Side-chain changes in a minibinder against lactoylglutathione lyase

The target was a bacterial lactoylglutathione lyase.

Target sequence: MKLKFNHIGIACENISEVIVFLESTFNIVSKSKIIYHENHGVDACLLTNDDGTNIELVSGKNIESFVKKKQFLYHSCWEVNNIETAIKNFCDNDAVLISEPKESLLFNNRKVAFLYTSVGILELLESE

Starting minibinder: HMTPERLAELVDREFEKYAAGRSGDVVARANGASTVLQNFINNEGPKIDVEAVRRLLRMFGLEEAFIETILDLVRAFKRSN

Backbone model:
Amino acid sequence: MKLKFNHIGIACENISEVIVFLESTFNIVSKSKIIYHENHGVDACLLTNDDGTNIELVSGKNIESFVKKKQFLYHSCWEVNNIETAIKNFCDNDAVLISEPKESLLFNNRKVAFLYTSVGILELLESE
Amino acid sequence: HMTPERLAELVDREFEKYAAGRSGDVVARANGASTVLQNFINNEGPKIDVEAVRRLLRMFGLEEAFIETILDLVRAFKRSN
Repeated sequence: MKLKFNHIGIACENISEVIVFLESTFNIVSKSKIIYHENHGVDACLLTNDDGTNIELVSGKNIESFVKKKQFLYHSCWEVNNIETAIKNFCDNDAVLISEPKESLLFNNRKVAFLYTSVGILELLESE
Repeated sequence: HMTPERLAELVDREFEKYAAGRSGDVVARANGASTVLQNFINNEGPKIDVEAVRRLLRMFGLEEAFIETILDLVRAFKRSN
């Protein structure tokens, strides 16, 4: 199974305040609109640092528990060729699916799923 | 008719009661489990898989009696929807 890193995900109380912080401390070269994801009940924004690293900022009720517990860096996202096959492989290695495949508006309706694993929360993003 | 938000609140309260006065290790495991379970509930709503919740809570090393208390809440939520 081949995995390609896509982004880190950061839970925010206020996305705009975190954008200000990142623009003052990193070298941000790209910033998306703040987009509401109905399927996940959150707002999200994607930033790119000058080294090519993608940072997704997420806020809303769905991830409120991470903010309250100050677990801000809460997921990493990895691209896979086939999301159903990848889910099976992770779950065969003791991962638990915590969000079934759903289309993500931020990623042009590509399917995403979330798993809890021994190395934290992993998001799977299906290749185009 | 229970909402996922209401279930998440009830779950959070049960974890707080469980952790009250316990060792730092127990508190940390309870907080971690509560954080992820609330997200799981919000992701899936009434279609949440009870056995997946059991496996998740076992990953945090929680006591089986407490796990069953949480699963009873999840089952009640599913029945109300």

Every structure and every verdict on binding here came from computational prediction, not from measurement.

With M59G, the first change, the binder's predicted affinity fell sharply. In the starting design, which served as the baseline, this helix 3 methionine lay against target Y116 and T117. The glycine variant could not be placed reliably on the target, plausibly because glycine both removed that packing and loosened the helix.

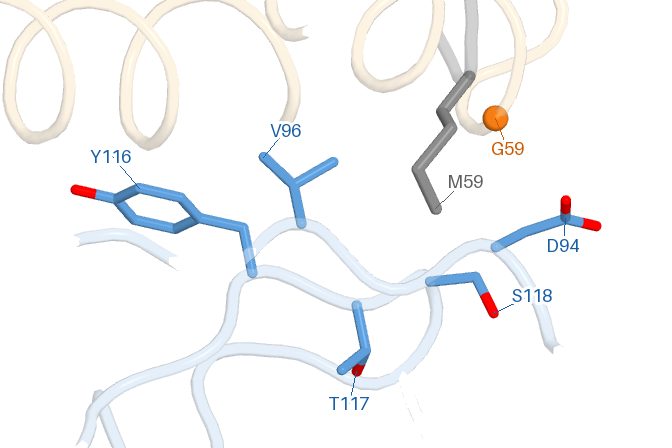
M59G near target Y116 and T117, with the old side chain gray, the new one orange and target residues blue. Here and below, any dashes link polar atoms that lie close in one sampled model; the text counts only contacts that most of the models share.

The second round tested R55V, and this binder was predicted to bind far more weakly than the baseline. The helix 3 arginine had only grazed target V96, yet the variant had no dependable binding arrangement. So slight a contact did not explain the loss.

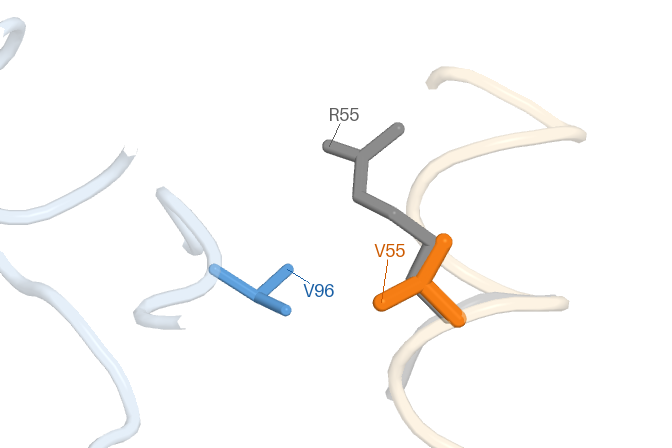
R55V beside target V96, with the variant laid onto the earlier design's pose.

Next came F40V, which badly hurt modelled binding. Both side chains reached from helix 2 to target I98, but valine presumably covered it less fully than an aromatic ring. Among other shifts, binder N43 lost its hydrogen bond to the target's I98 backbone, while binder E5 gained a salt bridge to target K61.

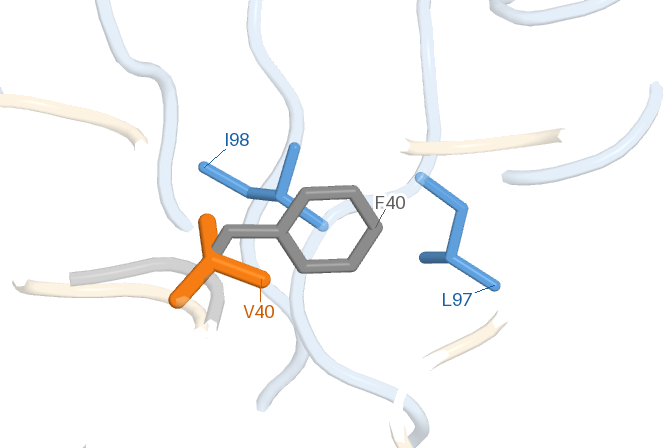
F40V with target L97 and I98.

A52I amounted to a large loss for predicted binding. The helix 3 alanine had sat just within reach of target V96, and with isoleucine no convincing complex emerged. A bulky, beta-branched residue may have suited neither the available space nor the helix.

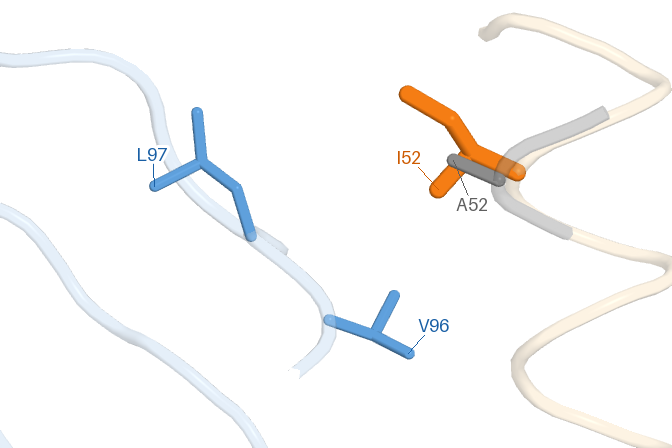
A52I next to target V96 and L97.

For L56Q, the computed reading was a steep drop in affinity. The helix 3 leucine had rested against target Y116, whereas the glutamine variant's position on the target was uncertain. A polar amide was probably a poor substitute for hydrocarbon against that ring.

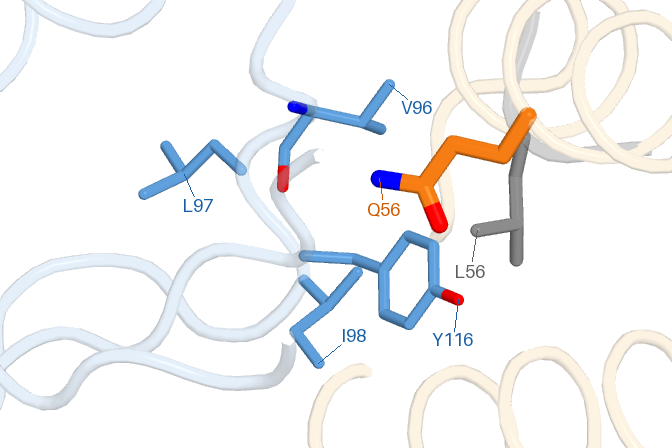
L56Q laid onto the earlier design's pose, near target V96, L97, I98 and Y116.

With A52V, the design was expected to rank below the baseline as a binder. Valine brushed target L97 as well as V96 without packing firmly on either. Binder E5 and T35 gained contacts with target K61 and Q71, respectively, to no net benefit. As with isoleucine, branching seemed less suitable here than a small, helix-favoring alanine.

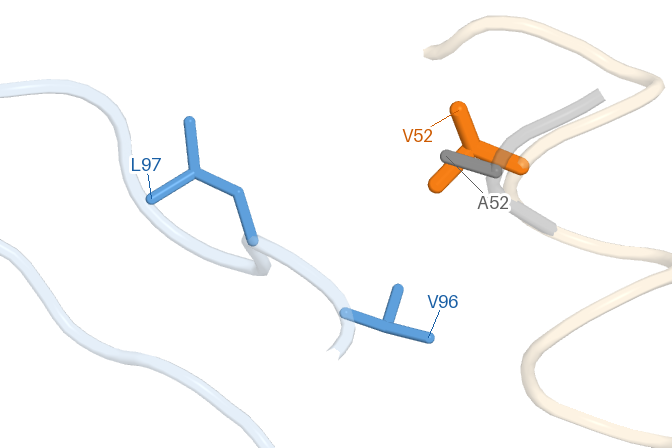
A52V next to target V96 and L97.

With N42Y, the predicted affinity rose. The helix 2 asparagine had packed against target N62 alone, while tyrosine spanned both K61 and N62 in that loop, and binder E5 gained a salt bridge to K61. The broad ring likely offered a surface for the lysine's hydrocarbon stem. This design became the baseline.

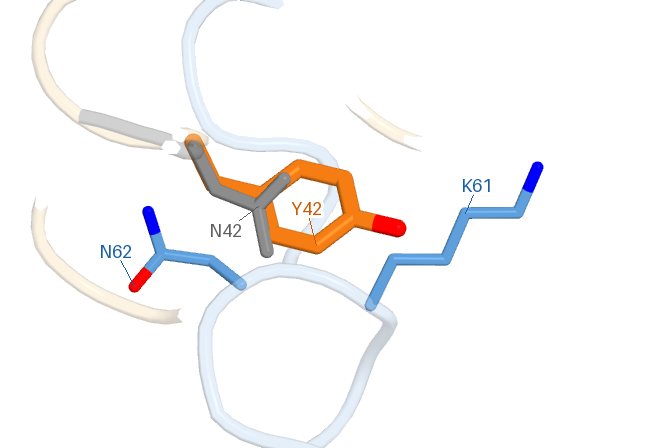
N42Y with target K61 and N62.

The eighth round tested N43M, giving a binder computed to bind much more weakly than the new baseline. Methionine kept this helix 2 position's packing on target S99 and its backbone hydrogen bond to target K102, and also reached target F114. It could not, however, reproduce asparagine's hydrogen bond to the target's I98 backbone, which apparently mattered more than extra nonpolar contact.

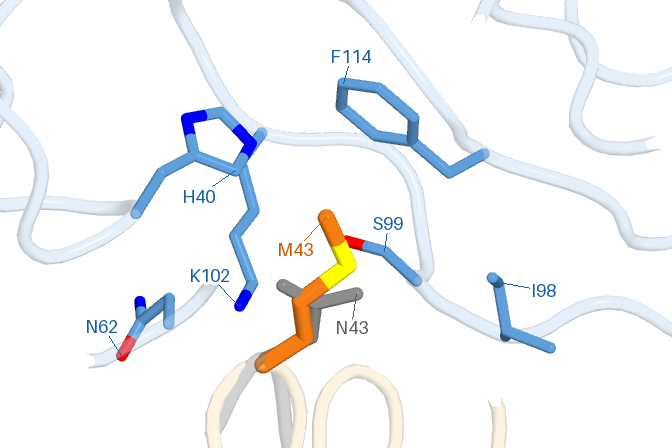
N43M among target I98, S99, K102 and F114.

Binding was then modelled for N39V, which hurt it severely. Valine still met target F66 from helix 2, but lacked the amide that had bonded to the backbone of target N62. Binder N31 also lost its hydrogen bond to target K69, and binder T35 and Q38 lost interactions with target S65, suggesting that the asparagine helped align this stretch of helix.

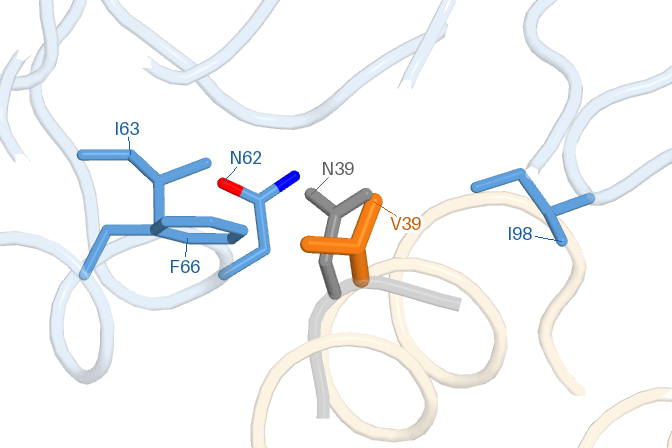
N39V among target N62, I63, F66 and I98.

E16S was a non-event for predicted binding. Neither glutamate nor serine at this helix 1 position held a lasting contact with the target, so removing the charge presumably cost the interface little. The baseline kept E16.

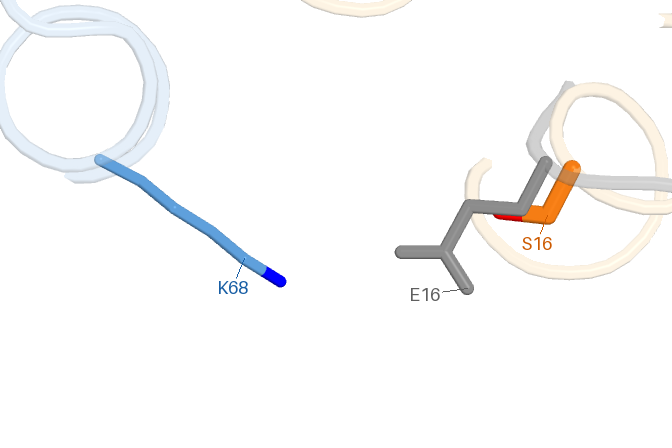
E16S with target K68.

For F40Y, the prediction showed no real difference in affinity. Tyrosine lay against target I98 as phenylalanine had, although binder T35 lost its backbone hydrogen bond to target S65. Set beside the valine result, this suggested that the site needed a large ring and tolerated an added hydroxyl. F40 was retained.

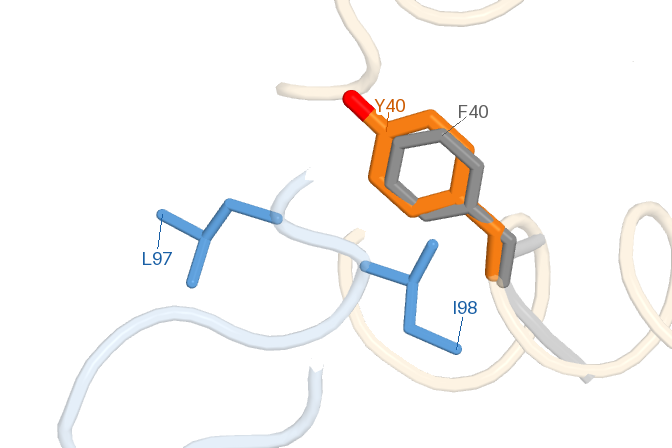
F40Y with target L97 and I98.

With D12T, the design was expected to rank alongside the baseline. The helix 1 aspartate had formed a salt bridge with target K68, while threonine made no persistent contact, and binder N31 lost its hydrogen bond to target K69. Both interactions seemed dispensable, as surface polar contacts often are. The change was not kept.

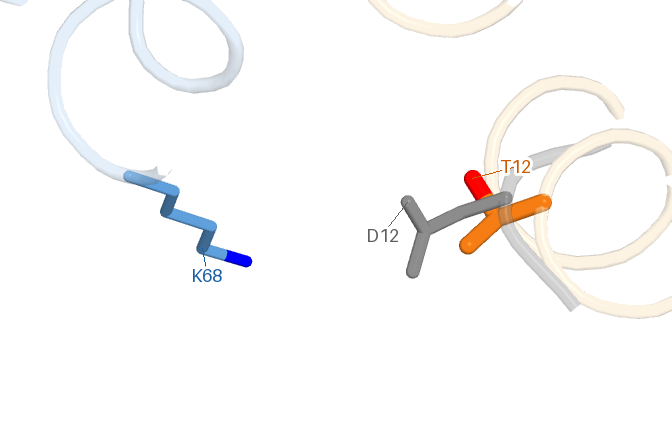
D12T with target K68.

With E5R, the computed affinity stayed about where it was. The helix 1 glutamate had packed against target K61 and paired with its charge, whereas arginine put two positive charges close together. Flexible side chains and surrounding water may have softened the repulsion. The baseline kept E5.

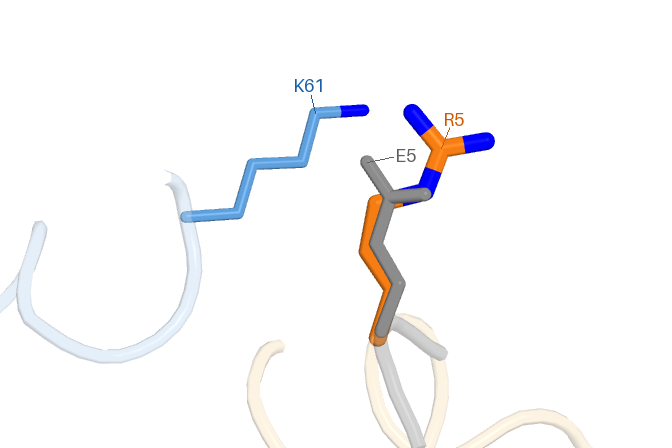
E5R beside target K61.

The next round tested T35S, and this binder was predicted to bind more strongly than the baseline. In helix 2, threonine had made a backbone hydrogen bond to target S65 and packed against S65 and F66. Serine preserved that packing and hydrogen-bonded to target S65 and Q71. Binder V36 now reached target F66 and binder D12 paired with target K69, although binder N31 lost its hydrogen bond to K69 and binder Q38 its contact with S65. Shedding a methyl group may have let the helix settle more snugly. T35S joined N42Y in the baseline.

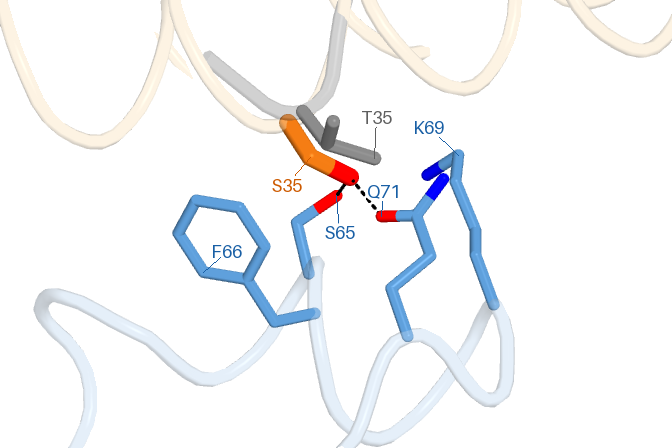
T35S among target S65, F66, K69 and Q71.

Y42F followed, and neither helped nor hurt modelled binding appreciably. Phenylalanine covered target K61 and N62 as tyrosine had, while binder E5 lost its salt bridge to K61. The earlier gain at this position therefore probably came from the ring, more than from the hydroxyl or that charge pair. Y42 stayed.

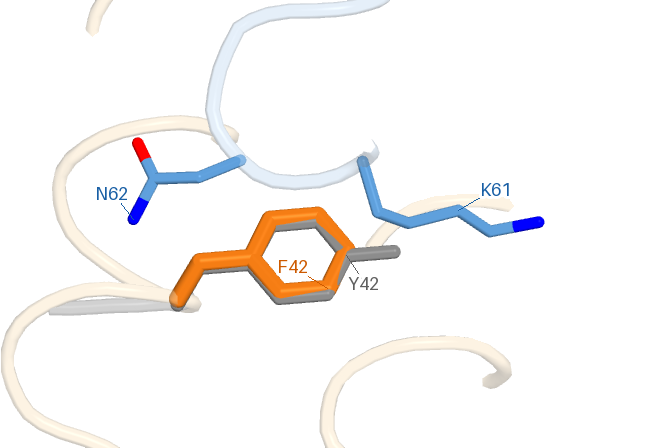
Y42F with target K61 and N62.

S34K proved a heavy loss for predicted binding and was not kept. The helix 2 serine had only skimmed target S65 and K69, but lysine brought a positive charge close to K69. Binder S35 lost its hydrogen bond to target Q71, and binder E5 and D12 lost their salt bridges. Repulsion, added bulk or both may have disturbed the fit.

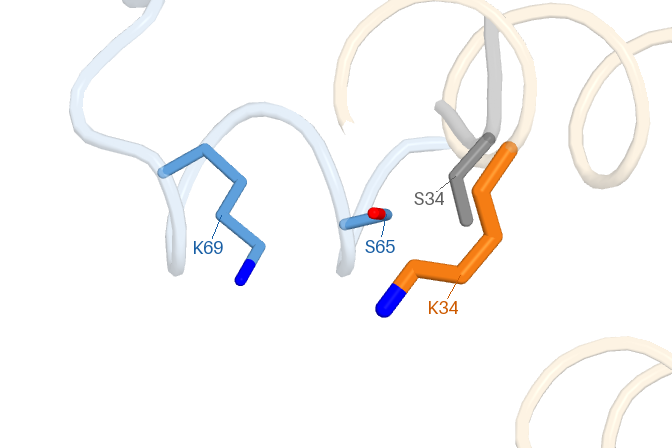
S34K near target S65 and K69.

The best design overall carried T35S and N42Y, and was predicted to bind far better than the starting design, with a confidently modelled interface.

Final sequence: HMTPERLAELVDREFEKYAAGRSGDVVARANGASSVLQNFIYNEGPKIDVEAVRRLLRMFGLEEAFIETILDLVRAFKRSN

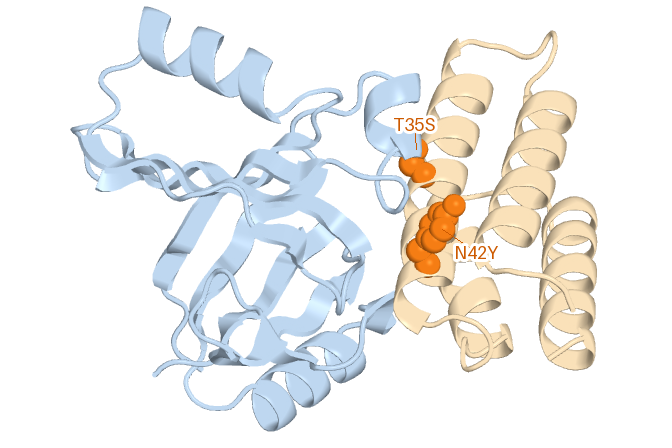
The whole final complex, with the target pale blue, the binder pale orange and the side chains changed by T35S and N42Y as orange spheres.

For this target, the predictions favored an interface carried by binder helices 2 and 3. On helix 2, they preferred a small hydroxyl side chain at 35 for target S65 and Q71, asparagines at 39 and 43 to bond with the target backbone, and aromatic rings at 40 and 42 against target I98 and the K61–N62 loop, respectively. On helix 3, they favored nonpolar L56 and M59 against target Y116, along with A52 and R55, whose contacts did not explain their importance. Binder V36, E44, K47 and F60 also met the target but were never varied, while single changes to the helix 1 charges mattered little.

The predictions argued against shrinking the side chains at binder positions 40 and 59, making 56 polar, trading the asparagines at 39 and 43 for hydrophobic residues, putting beta-branched residues at 52 or 55, and placing a long, positive side chain at 34 beside target K69.